# A helical minibinder against an Elstera HPt domain

Exposed hydrocarbon and charged groups lie side by side on this site of an HPt domain-containing protein from Elstera. A binder must cover leucine, isoleucine and aromatic side chains while accommodating nearby carboxylates, which are costly to strip of water. The starting design, an 84-residue minibinder, approached it with its first two helices and their connecting loop.

Target sequence: MQATALEARDQRSFGRRTLLDTNQLSELRNILSPCDLRKLIGDVIGVVQQCTRAIRSTRGRATADTLRNAYDLYGTAASFGLMPLASAAERVVSTAKTGDGPQPLSVQARELVSVGETTVEALLVWIDQAAPEKAA

Starting binder sequence: MVKEIKRIFKYLGDMSAEREAKLALKILSMLVKRKAKYNDKEVKEFKKVAKKLRKRLKKRKDEFDDEDKKKIEEGFDEIDEILK

Computed backbone of the complex, before any changes:
Amino acid sequence: MQATALEARDQRSFGRRTLLDTNQLSELRNILSPCDLRKLIGDVIGVVQQCTRAIRSTRGRATADTLRNAYDLYGTAASFGLMPLASAAERVVSTAKTGDGPQPLSVQARELVSVGETTVEALLVWIDQAAPEKAA
Amino acid sequence: MVKEIKRIFKYLGDMSAEREAKLALKILSMLVKRKAKYNDKEVKEFKKVAKKLRKRLKKRKDEFDDEDKKKIEEGFDEIDEILK
Repeated sequence: MQATALEARDQRSFGRRTLLDTNQLSELRNILSPCDLRKLIGDVIGVVQQCTRAIRSTRGRATADTLRNAYDLYGTAASFGLMPLASAAERVVSTAKTGDGPQPLSVQARELVSVGETTVEALLVWIDQAAPEKAA
Repeated sequence: MVKEIKRIFKYLGDMSAEREAKLALKILSMLVKRKAKYNDKEVKEFKKVAKKLRKRLKKRKDEFDDEDKKKIEEGFDEIDEILK
């Protein structure tokens, strides 16, 4: 069975530049030293991780904490070109504010956490390639 | 270059005051310390961004304790001095 062809199609429709806008991140790389870039991306990762952990702990309930952390995820993700994360965060914000949405808030919150975690993994891979710690 | 940086700062306002302040000052400080790489137009745009960010954080002053307010003002004063 050739599962690779189906996975390759999914990668082409979704995966190539899906989690990260590498053009935007590369612009920062061109401006910042490798050390400063690592510090900045580390802080971005930290914010994403803090927010996804907080949202997970609310168990998808429409609390002030859920809304606040989803807003923080949106602002961070949009600022750094993490567009699937930004979109997932925006959906959670909209549903938490209105009480209405195409999916239950708990489902959207789980999706947001999952996208956040995969985005962190992508950022870690990207930063190791973009600003290797072996400078000297 | 300046366009992508302005996009980042635009969206930072959509987060908690503490996170906005930390990231905005960190990013802006890192960028302006490399001023020699910018033309006069770009320096002018960074001045506008710094002014806008400072004003936005001032409107959120009640979300900061006095120590953080002082750090924020000192950070922007340093940025303004670099950009002169």

All structures and binding effects described here were computed, and none was measured. Each mutant was made from the running best and compared with it.

## The central helical faces

Y11N, in the binder's first helix, gave a predicted gain and became the running best. Like tyrosine, asparagine lay against target A78 and S79, but it added a hydrogen bond to the A78 backbone, a plausible source of the gain.

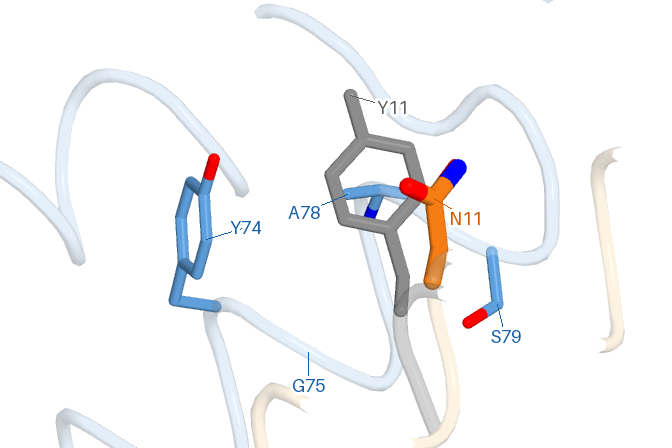
Y11N near target Y74, G75, A78 and S79, with the old side chain gray, the new one orange and target residues blue. The close-ups each come from a single predicted structure, whose polar contacts are dashed; the text goes by what most predictions agree on, which may be fewer bonds.

L23F, in the second helix, raised predicted affinity and was carried forward. Leucine had made no persistent contact, whereas the ring reached target L40, D43, V44, V47, T76 and F80. Fuller coverage of this largely nonpolar patch probably helped in this background.

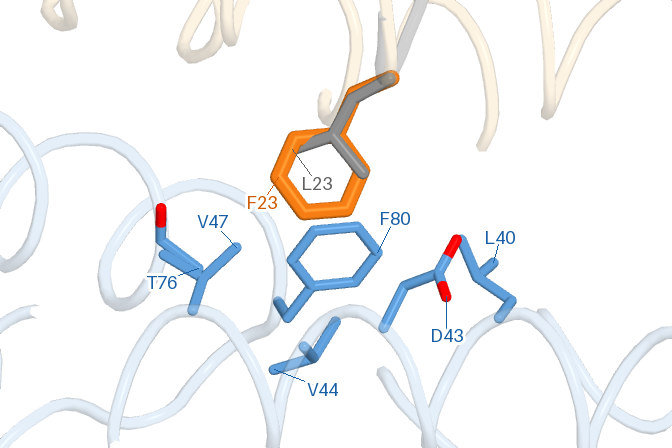
L23F with target L40, D43, V44, V47, T76 and F80.

M30A, further along that helix, brought a predicted loss and was dropped. Methionine had spanned target L32, D36 and L40, but alanine reached only D36, suggesting that contact with the leucines mattered.

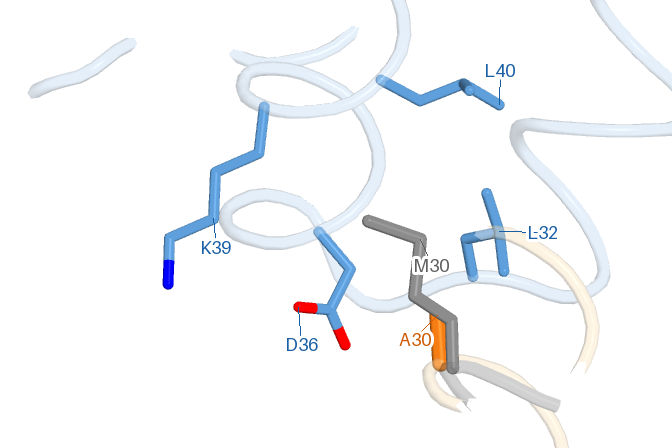
M30A beside target L32, D36, K39 and L40.

## The connecting loop and its flanks

With N11Y+D14Y+R19L, predicted affinity rose, making this mutant the running best. The restored binder Y11 gave up the hydrogen bond to target A78, and Y14 replaced a carboxylate against target Y74. Binder L19 stayed against target V47 and D72 without arginine's salt bridge to D72 or hydrogen bond to Q50. Nonpolar contact may have outweighed the lost polar bonds, though no single replacement can be credited.

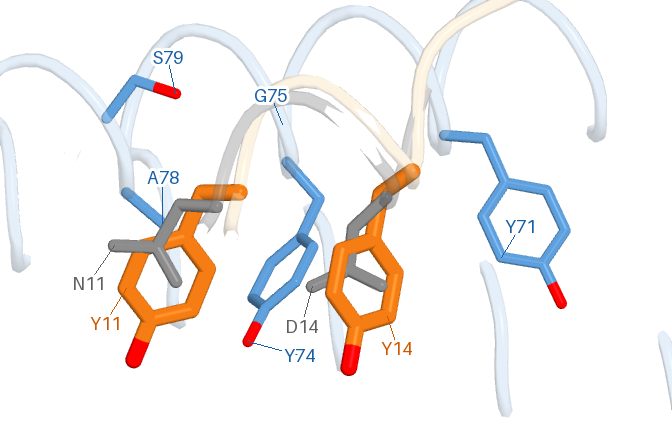
N11Y and D14Y near target Y71, Y74, G75, A78 and S79.

Y11H+Y14K+Y38F lowered predicted affinity and was not kept. Histidine and lysine retained the tyrosines' target partners, while position 38 lost a faint contact with target I31. Binder I8 also lost its contact and backbone hydrogen bond with target S79, hinting at a less well seated first helix.

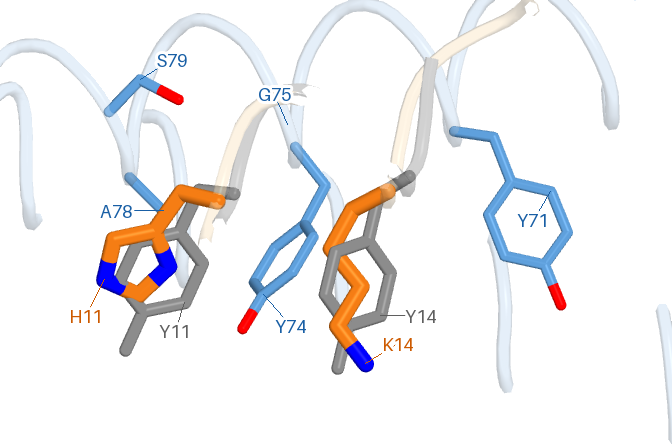
Y11H and Y14K near target Y71, Y74, G75, A78 and S79.

A predicted gain followed E4L+M15T, which became the running best. Binder E4 had lain against target E27, acid beside acid; leucine removed that pairing and also reached Q24 and L28. In the loop, threonine kept target G75 and exchanged T76 for D72. Relief of charge repulsion is an attractive explanation, but the replacements were not tested separately.

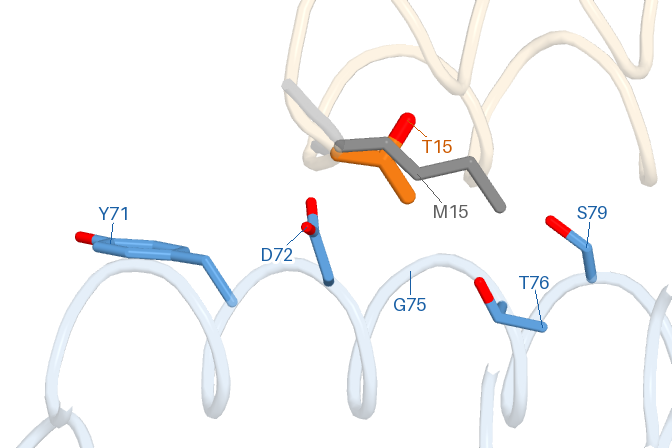
M15T with target Y71, D72, G75, T76 and S79.

## The edge around target L28 and L32

L12Y+M30N+R34Y caused a large predicted loss and was discarded. Binder Y12 traded leucine's backbone hydrogen bond with target S79 for a bond to T76. Binder Y34 kept arginine's contact with target L32, added I31, and hydrogen-bonded to S33 and D36. However, N30 only grazed L32, and binder I8 lost its bond to S79. The new bonds apparently could not compensate.

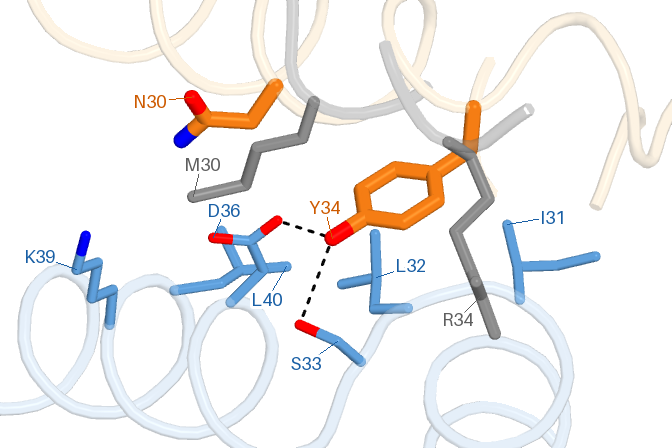
R34Y and M30N beside target I31, L32, S33, D36, K39 and L40.

Predicted affinity fell sharply with L4M+L19A+M30F, which was also set aside. Binder M4 shifted from target Q24 toward I31, and A19 lost target V47 and scarcely reached D72. Binder F30 met target D36 and K39 while missing L32 and L40. Uncovering nonpolar surface at both positions 19 and 30 may explain the result.

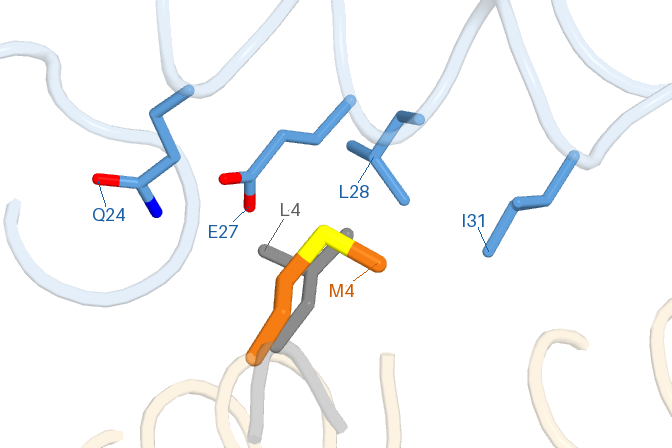
L4M with target Q24, E27, L28 and I31.

## The outer helices and the rim

K51D left predicted affinity essentially unchanged, and the running best stood. Neither side chain at this third-helix position made lasting target contact, consistent with the tolerated charge reversal.

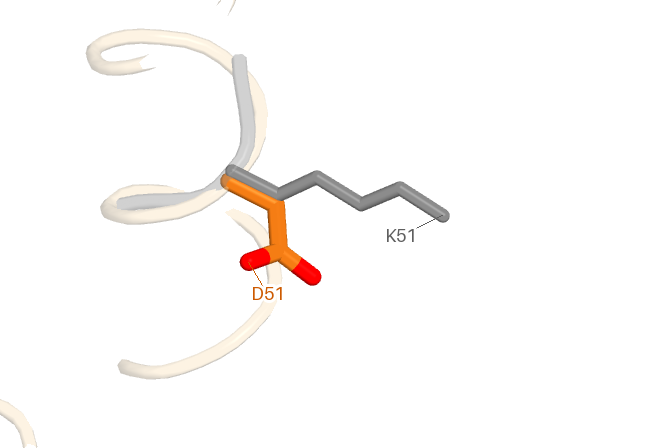
K51D, with no target residue close enough to draw.

K69R, in the fourth helix, was likewise neutral in the prediction and was not adopted. It preserved the charge at a position that stayed clear of the target.

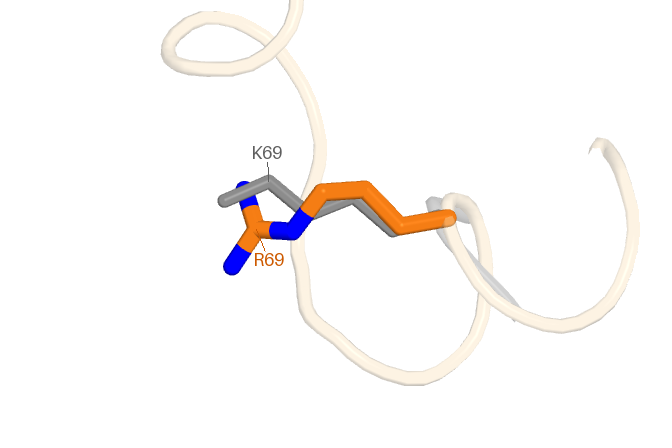
K69R, with no target residue near enough to show.

R7K produced no clear predicted change and was left behind. Lysine reproduced arginine's contact and hydrogen bond with target Q24, so either long donor seemed adequate.

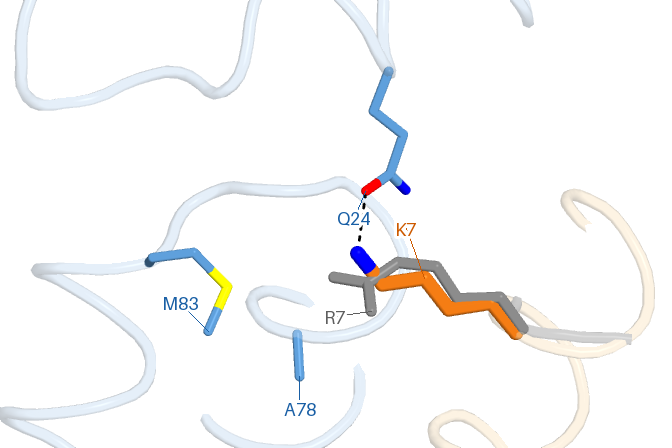
R7K near target Q24, A78 and M83.

## Across the central patch and its borders

T15Y+F23V+R34F gave a large predicted loss and was rejected. The original residues had touched target D72 and G75, the patch around V44, and L32, respectively. The mutant could not be placed reliably on the target, so its contacts offer no explanation.

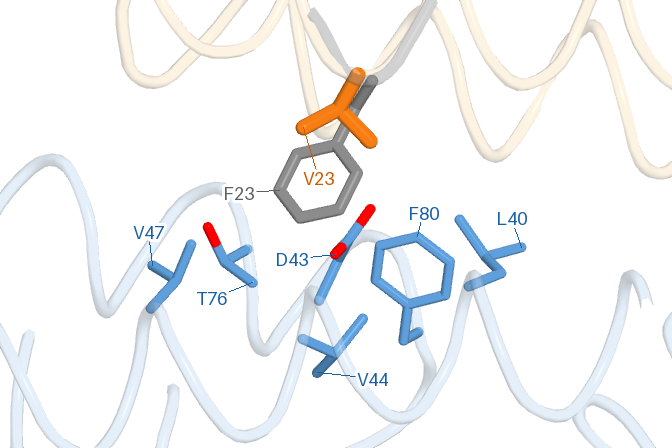
F23V, laid onto the earlier design's pose, with target L40, D43, V44, V47, T76 and F80.

For Y11N+E20A, predicted affinity dropped steeply, and neither replacement was kept. Asparagine again bonded to the target A78 backbone, but lost the contact tyrosine now made with target Y74; binder R34 also left target L32. Position 20 had no stable target contact before or after. Asparagine's earlier benefit may have depended on its neighbours, or E20A may have acted indirectly through the binder's fold.

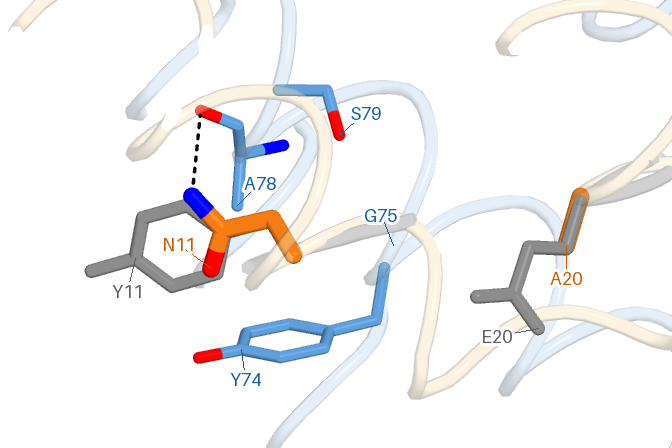
Y11N and E20A, with target Y74, G75, A78 and S79.

K22R made little predicted difference and was not retained. A marginal contact with target D43 gave way to an equally marginal one with V47.

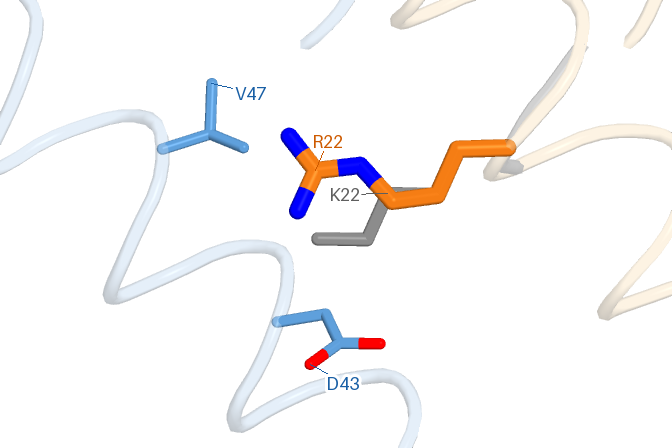
K22R near target D43 and V47.

F23L left predicted affinity about level, so phenylalanine stayed. Leucine only brushed target L40, D43 and T76, in place of the ring's broad coverage. The contacts do not explain this tolerance, given the earlier gain from L23F; the intervening replacements may have made the ring less important.

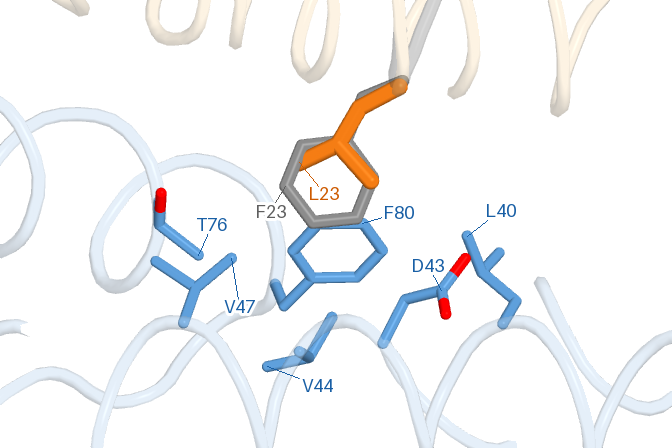
F23L with target L40, D43, V44, V47, T76 and F80.

L4Q+Y11H led to a predicted loss and was not carried forward. Glutamine kept target E27 but lost Q24 and L28, while histidine kept target A78 and S79 but lost Y74. Both covered less of the target, and either could have been responsible.

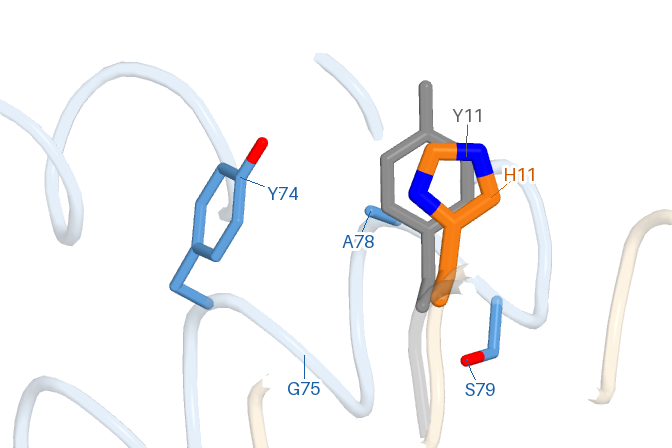
Y11H near target Y74, G75, A78 and S79.

## The assembled interface

The best design overall carried E4L+D14Y+M15T+R19L+L23F. It showed a large predicted gain over the start, with a confidently modelled interface.

Final binder sequence: MVKLIKRIFKYLGYTSAELEAKFALKILSMLVKRKAKYNDKEVKEFKKVAKKLRKRLKKRKDEFDDEDKKKIEEGFDEIDEILK

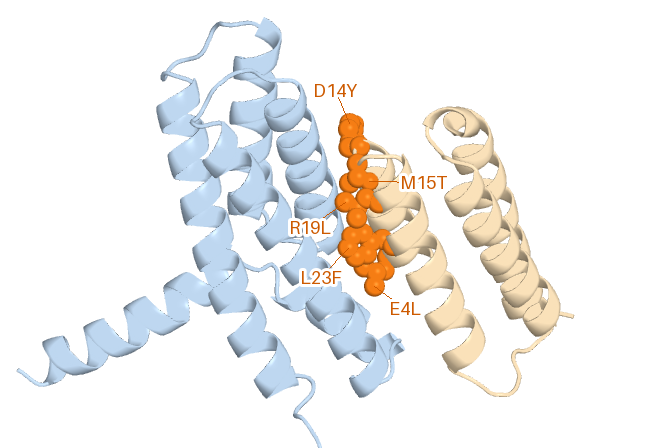
The whole final complex, with the target pale blue, the binder pale orange and side chains that differ from the start as orange spheres.

The predictions favor nonpolar coverage along both binding helices. The clearest single-replacement evidence supports methionine at binder position 30, reaching target L32 and L40, and phenylalanine at 23, over V44 and F80, although leucine sufficed at 23 in the final background. Combined replacements support leucine at 4 against target L28, leucine at 19 against V47, tyrosines at 11 and 14 beside Y74, and threonine at 15 near G75.

Polar anchors complete the modelled interface: backbone hydrogen bonds link binder I8 and L12 with target S79, binder S16 bonds to target D72, and binder K26 pairs with target D43. Position 7 accepts arginine or lysine.

The predictions argue against shortening binder M30 or otherwise losing its reach to the target leucines. Less certainly, they disfavor polar residues at 4, histidine at 11, alanine at 19, and new hydrogen bonds gained at the expense of nonpolar contact or the bonds to target S79.